# Side-chain swaps in a minibinder for an antibiotic biosynthesis monooxygenase

The starting design is an 82-residue minibinder that lays its strands and neighboring loops against an antibiotic biosynthesis monooxygenase.

Target sequence: MISLSAIVPAKPGSEAAMKAALMDMAAYVRDNEPGTVDYYISQGIERPQIFTTYERFTDQAALEAHNGSDAIAKFFEIAQPLLDGEILVFIGSEVSTRADRG

Starting binder: MSEYEIEEYREDDKEVYEITLNGRIWIIELSDEELYAYLVNDDGEEVDLGLSYEAVKSFSRPFSEAIDRYERRGGRRRLRRR

Predicted structure:
């Protein structure tokens, strides 16, 4: 299982638009990406402009299908003008798991 | 497994890596001082990905390969800090 953690900083005042863009991406993943087994988005409580994602992929091919999809391209089109700085991405191999991995 | 192609060329003072992945064009431009990564959307427009250097390197295998080629070529300036 491959994990991706991201930090997505929105410009102050663009939090609602960034949230909507991330939620649209998550809906697409749920409906279209069987290799993306979990896709979680969080908004900061004290820093509502900071969004984080935690994404779980069955393998490298699933990761690349997600990061090369038309949906991710459309996400970048919407998100790019909303960004306050750079998106950080950390990819890893899961070292802990739920009791059921499916 | 995703099939991809990487075409590399030089434009002015930049090394350009043009990646075809899943039928879409993604571009990484590297110079002594900057890294710039973008995609080409359905209208043919360039969309900046907003990714940090480390995020670009890890985004996908063709992205990692492009950065590796650049660094092996004597990338004496590191692009991790701008």
């Amino acid at each position: 299982m491959i994990s991706l953690s991201a930090i997505v900083p929105a410009k102050p005042g663009s939090e609602a638009a960034m949230k909507a863009a991330l939620m649209d991406m998550a809906a697409y993943v749920r409906d279209n990406e069987p290799g993306t087994v979990d896709y979680y988005i969080s908004q900061g409580i004290e820093r509502p402009q900071i969004f984080t994602t935690y994404e779980r992929f069955t393998d490298q091919a699933a990761l690349e299908a997600h990061n090369g999809s038309d949906a991710i391209a459309k996400f970048f089109e919407i998100a790019q003008p909303l960004l306050d700085g750079e998106i950080l991405v950390f990819i890893g191999s899961e070292v802990s798991t739920r009791a059921d991995r499916g | 497994m995703s099939e991809y192609e990487i075409e590399e060329y030089r434009e002015d003072d930049k090394e350009v890596y043009e990646i075809t992945l899943n039928g879409r064009i993604w571009i990484i431009e590297l110079s002594d001082e900057e890294l710039y990564a973008y995609l080409v959307n359905d209208d043919g427009e360039e969309v900046d990905l907003g990714l940090s250097y480390e995020a670009v390197k890890s985004f996908s295998r063709p992205f990692s390969e492009a950065i590796d080629r650049y660094e092996r070529r004597g990338g004496r300036r590191r692009l991790r800090r701008r």

Binder L39, L49, L51 and F59 gather around F76 on a target helix. To one side, binder G50 and S52 form backbone hydrogen bonds with target I87. Elsewhere, binder R24 and R61 make salt bridges with target D70 and E64, respectively.

All structures and outcomes here are computed, and none comes from a binding measurement. Each variant carries swaps in the binder and is compared with the parent sequence, the best design up to that point.

## V47->S

Binder V47, on a strand, rests against target E77. Serine here is predicted to be very damaging. It still touches E77, but probably offers too little nonpolar surface to replace valine, which also suits a strand better.

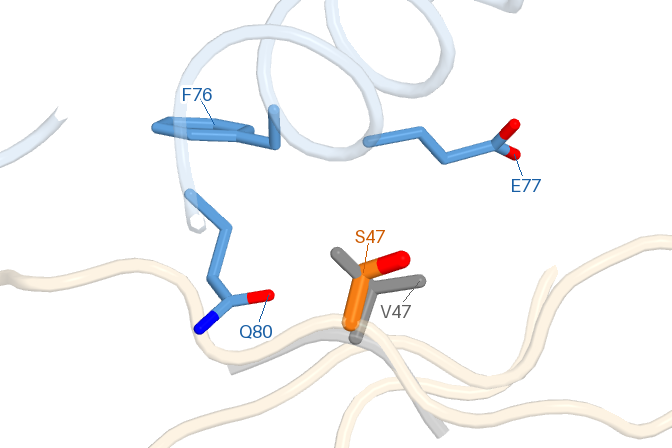
V47->S near target F76, E77 and Q80, with the old side chain gray, the new one orange and target residues blue. The close-ups each come from a single predicted structure, whose polar contacts are dashed; the discussion ignores those that don't recur across predictions.

## D42->E/G50->D

Both positions lie in binder loops: D42 has no regular partner, while G50 bonds to the backbone of target I87. This variant is a poorer predicted binder. D50 keeps that bond, hydrogen-bonds to target Q80 and touches L83, while E42 stays unengaged. The added contacts do not explain the loss, and either swap could be responsible.

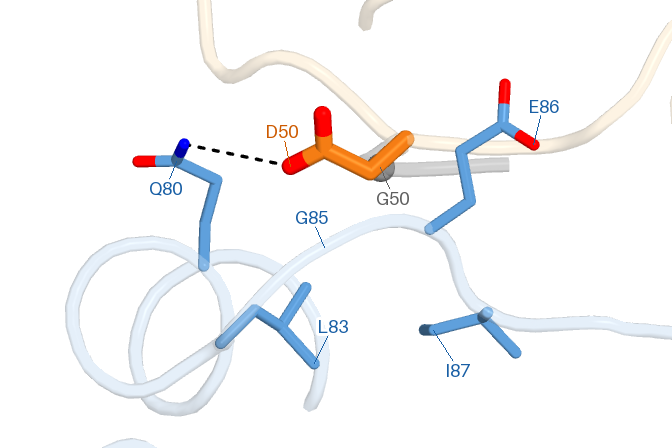
G50->D beside target Q80, L83, E86 and I87.

## R24->Y/F59->H

On a binder strand, R24 pairs with target D70 and touches A73; on a binder helix, F59 contacts target N67 and F76. Together the swaps are predicted to be very harmful. Y24 trades the salt bridge for a hydrogen bond, and H59 holds N67 but loses F76. Both losses could matter.

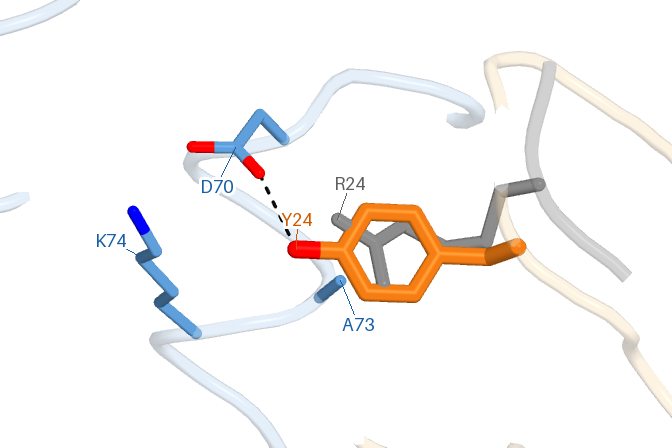
R24->Y with target D70, A73 and K74.

## V47->F

This swap enlarges the binder valine lying against target E77. The result is a much poorer predicted binder. F47 reaches target Q80 as well, but binder N41, L51 and S52 lose side-chain contacts with target E77, F76 and E86, respectively. With serine also faring badly, the site seems to need valine's compact, branched shape.

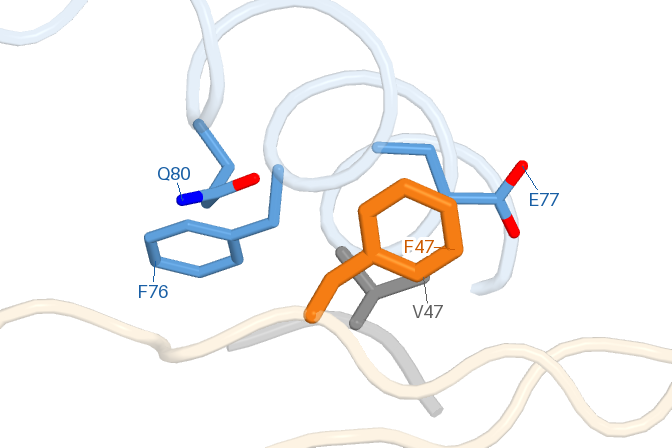
V47->F near target F76, E77 and Q80.

## R24->N

Here the binder arginine that pairs with target D70 changes alone. The swap is predicted to be severely damaging. N24 finds no lasting contact, and the binder adopts a different pose. Arginine's reach and positive charge probably help fix its position; tyrosine, tried earlier, also lacks that charge.

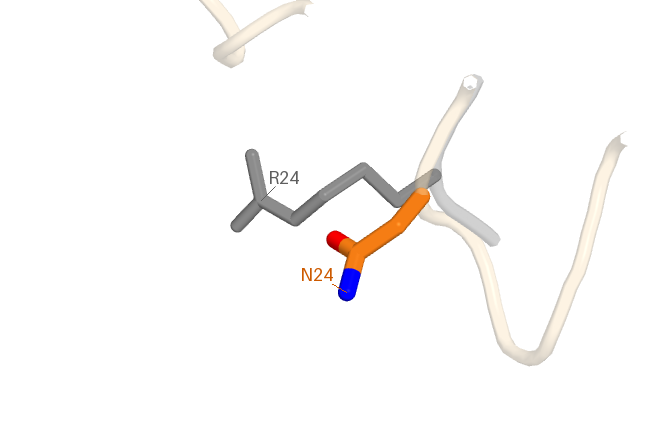
R24->N, with the old binder laid onto the new pose.

## N22->M

Binder N22, in a loop, hydrogen-bonds to the backbone of target G68. Methionine is predicted to be highly harmful, and no reliable pose emerges. Its side chain cannot donate that hydrogen bond, a plausible cause.

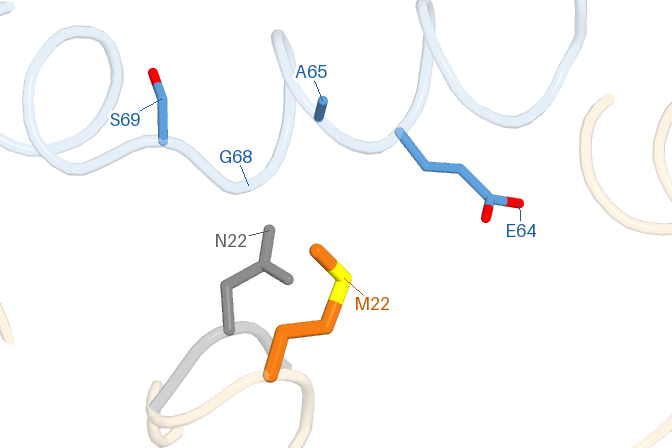
N22->M laid onto the earlier pose, near target E64, A65, G68 and S69.

## N22->H

Histidine now replaces the same binder asparagine at target G68. This too is a far poorer predicted binder, with an uncertain placement. Histidine can donate hydrogen bonds, so the two variants suggest that asparagine's size and geometry matter as well.

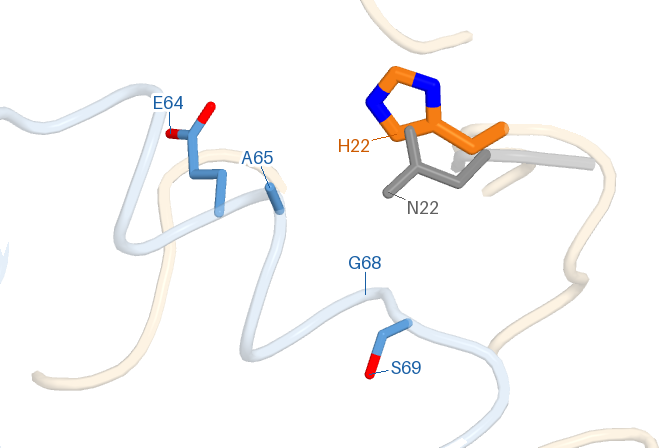
N22->H laid onto the earlier pose, near target E64, A65, G68 and S69.

## S52->R/F59->T

Binder loop residue S52 touches target E86 and bonds to the I87 backbone, while binder F59 spans target N67 and F76. The prediction for this pair is strongly damaging. R52 still touches E86 but loses the backbone bond, and neither T59 nor binder L51 contacts F76. Two parts of the interface are disturbed, so blame cannot be divided.

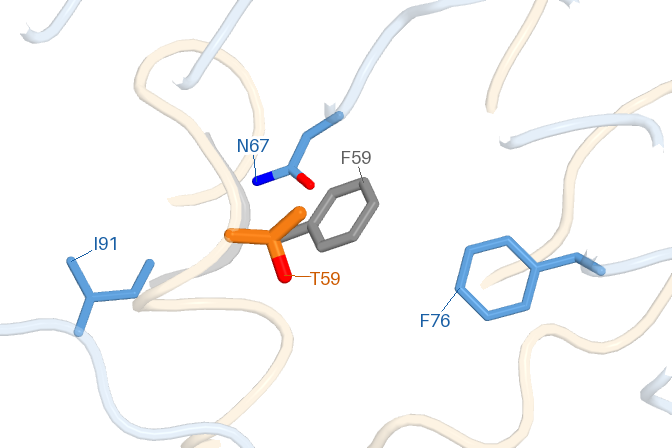
F59->T among target N67, F76 and I91.

## L39->Q/G50->L

Binder L39 extends from a strand onto target A73 and F76, and binder G50 pairs with the I87 backbone. Changing both is predicted to be very harmful, leaving no trustworthy pose. Glutamine may be too polar for that greasy patch, or the loop may need glycine's flexibility, which would also fit the earlier D50 variant.

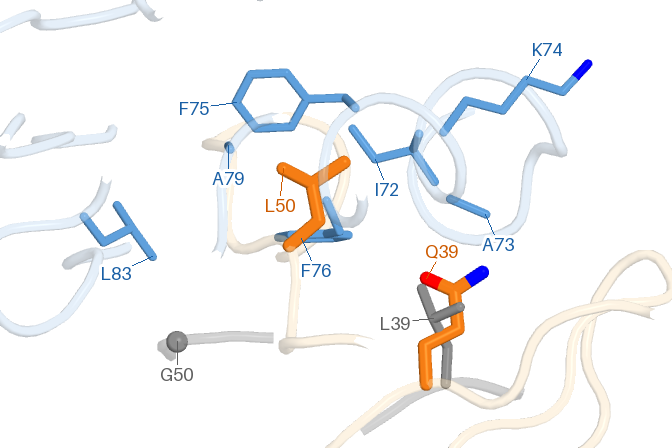
L39->Q/G50->L laid onto the earlier pose, near target residues including A73, F76 and L83.

## S60->N

Binder S60, in a loop, only grazes target E64. Asparagine is predicted to be advantageous and enters the parent sequence. N60 lies against E64 and hydrogen-bonds to its backbone, as binder R61 gives up its own backbone bond there. Binder W26 shifts from target G68 to A73, and binder D42 gains a salt bridge with target K74, though it also nears the like-charged D70. The longer amide plausibly helps, but so may these rearrangements.

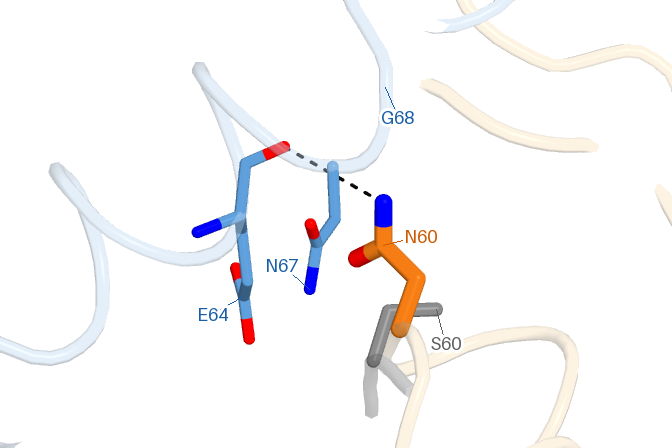
S60->N beside target E64, N67 and G68.

## F59->Q

This time binder F59, which touches target N67 and F76, changes by itself. Glutamine makes a much poorer predicted binder. It preserves the N67 contacts but loses F76, as histidine and threonine did, pointing to the packing between the two phenyl rings as the important feature.

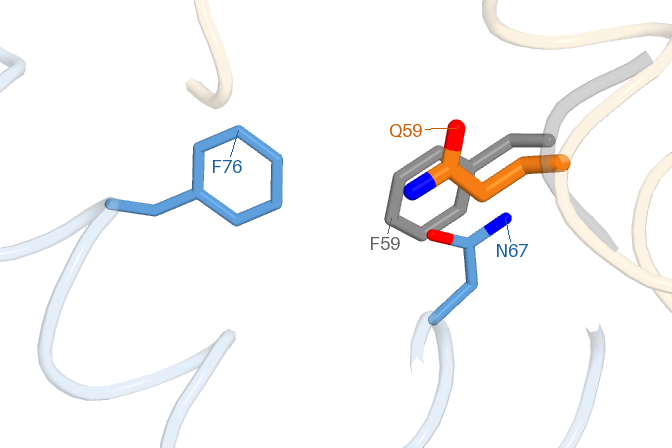
F59->Q with target N67 and F76.

## F59->N

A shorter amide replaces the same binder ring next to target F76. The predicted effect is again severely damaging, and the model cannot place the binder with confidence. Like the other replacements, asparagine probably supplies too little hydrophobic surface.

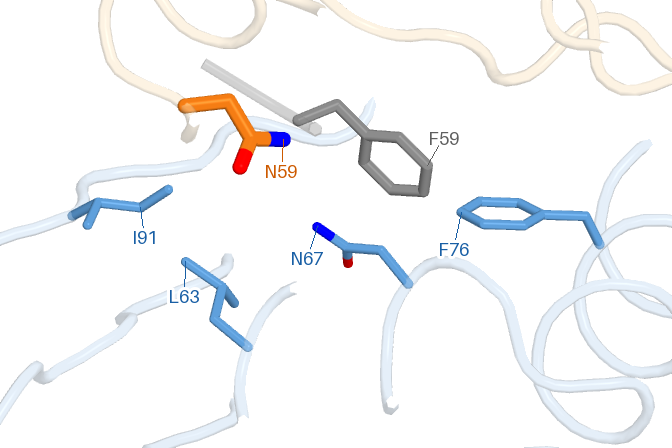
F59->N near target L63, N67, F76 and I91.

## I67->M

I67 sits in the binder's second helix, without persistent target contact. Methionine is predicted to be helpful and is carried forward. M67 also stays clear of the target, so contacts offer no explanation; better packing within the binder is one possibility.

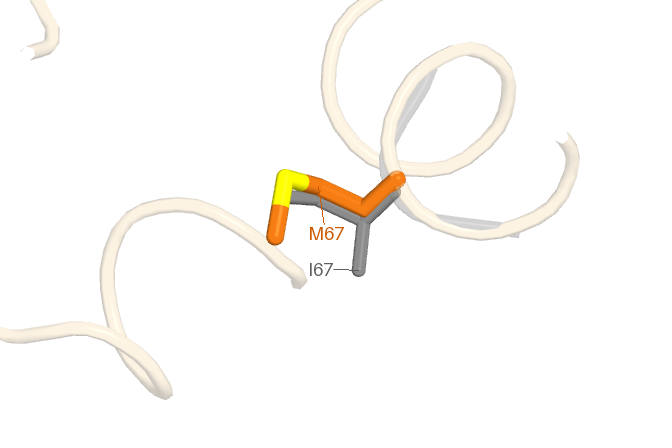
I67->M, with no target residue close enough to draw.

## S2->L

Near the binder's N-terminus, S2 just brushes target E64 and A65. Leucine is predicted to be tolerated, with no clear gain, and the parent sequence stands. L2 settles against E64 while binder N60 loses its contacts there. These and other shifts may cancel, which also suggests that the N60 hydrogen bond is replaceable.

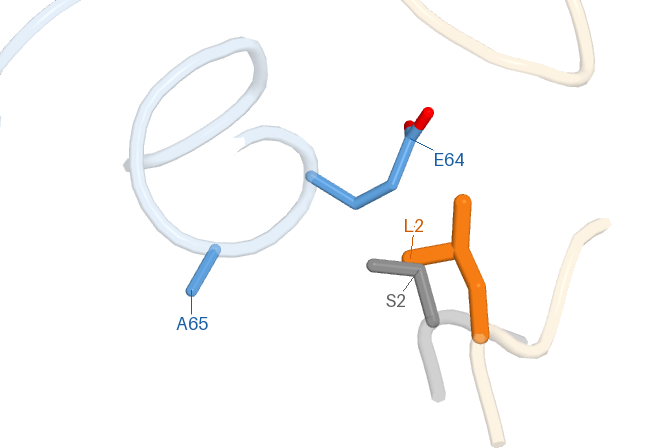
S2->L beside target E64 and A65.

## L35->F/R78->H

Neither binder L35, on a strand, nor binder R78, in a loop, holds a contact with the target. The variant is a better predicted binder, and both swaps are kept. The new residues remain out of contact, but binder V47 now touches target F76 and binder D48 touches target Q80. Any benefit looks indirect and cannot be assigned to one swap.

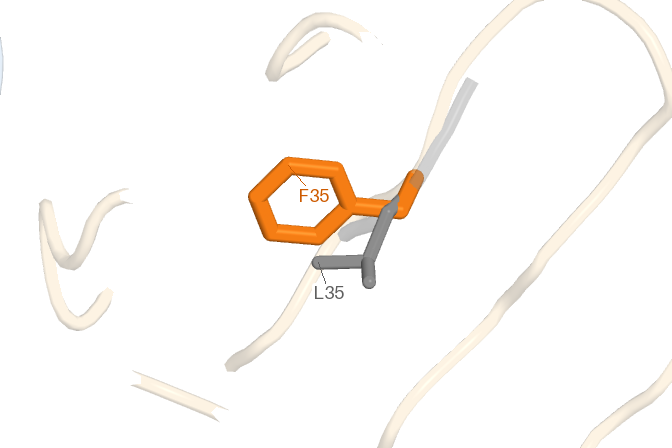
L35->F, with no target residue close enough to draw.

## W26->Y

In the current parent sequence, binder strand residue W26 leans on target F76. Tyrosine is predicted to be harmless but brings no advantage, so tryptophan stays. Y26 has no stable target contact, while binder F59 picks up target I72. That may compensate, or W26's contact may simply be secondary.

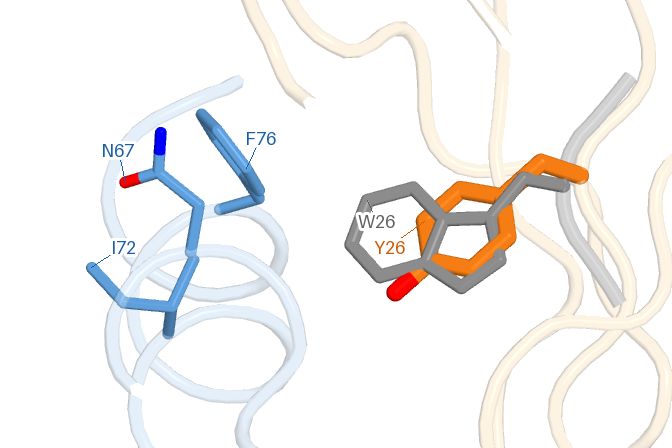
W26->Y near target N67, I72 and F76.

## D43->N

Binder D43 lies in a loop with no consistent target partner. Removing its charge is predicted to be neutral, and the swap is not retained. N43 is equally unengaged, so the interface probably makes little use of this position.

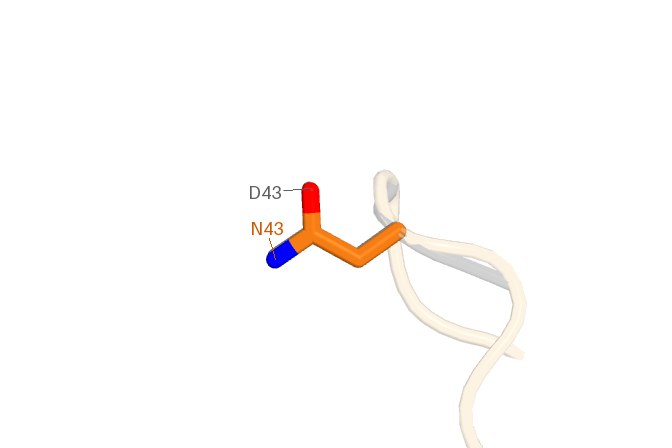
D43->N, with no target residue close enough to draw.

## The final design

The best design carries L35->F/S60->N/I67->M/R78->H. It is a far better predicted binder than the start, with a confidently modelled interface.

Final binder: MSEYEIEEYREDDKEVYEITLNGRIWIIELSDEEFYAYLVNDDGEEVDLGLSYEAVKSFNRPFSEAMDRYERRGGRRHLRRR

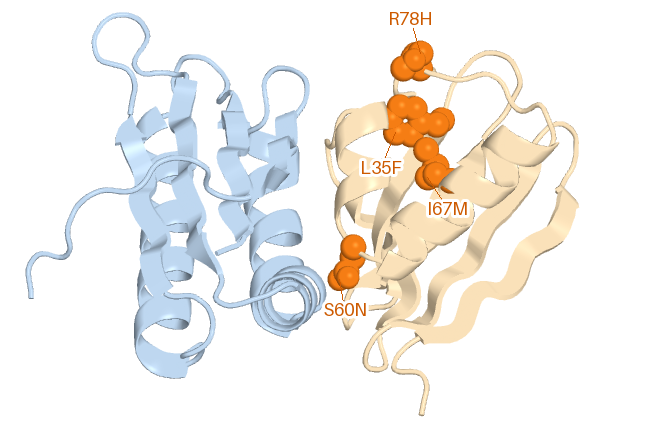
The final complex, with the target pale blue, the binder pale orange and side chains changed from the start as orange spheres.

## What this target wants

The predictions favor a hydrophobic cluster around target F76: phenylalanine at binder 59, valine at 47 and leucines at 39, 49 and 51, although the leucines are not tested individually. Around it, they favor binder N22 for the backbone of target G68, a long, positive R24 for target D70, and N60 beside R61 at target E64. Binder G50 and S52 maintain backbone pairing with target I87 and seem worth preserving, though they change only in double swaps.

The models argue against polar side chains at binder 59, serine or a bulky ring at 47, larger residues at 22 and loss of the charge at 24. Binder positions 2, 26 and 43 accept the swaps tried. Finally, the predictions favor binder M67 and the F35/H78 pair, none of which holds a target contact, so positions outside the interface deserve attention too.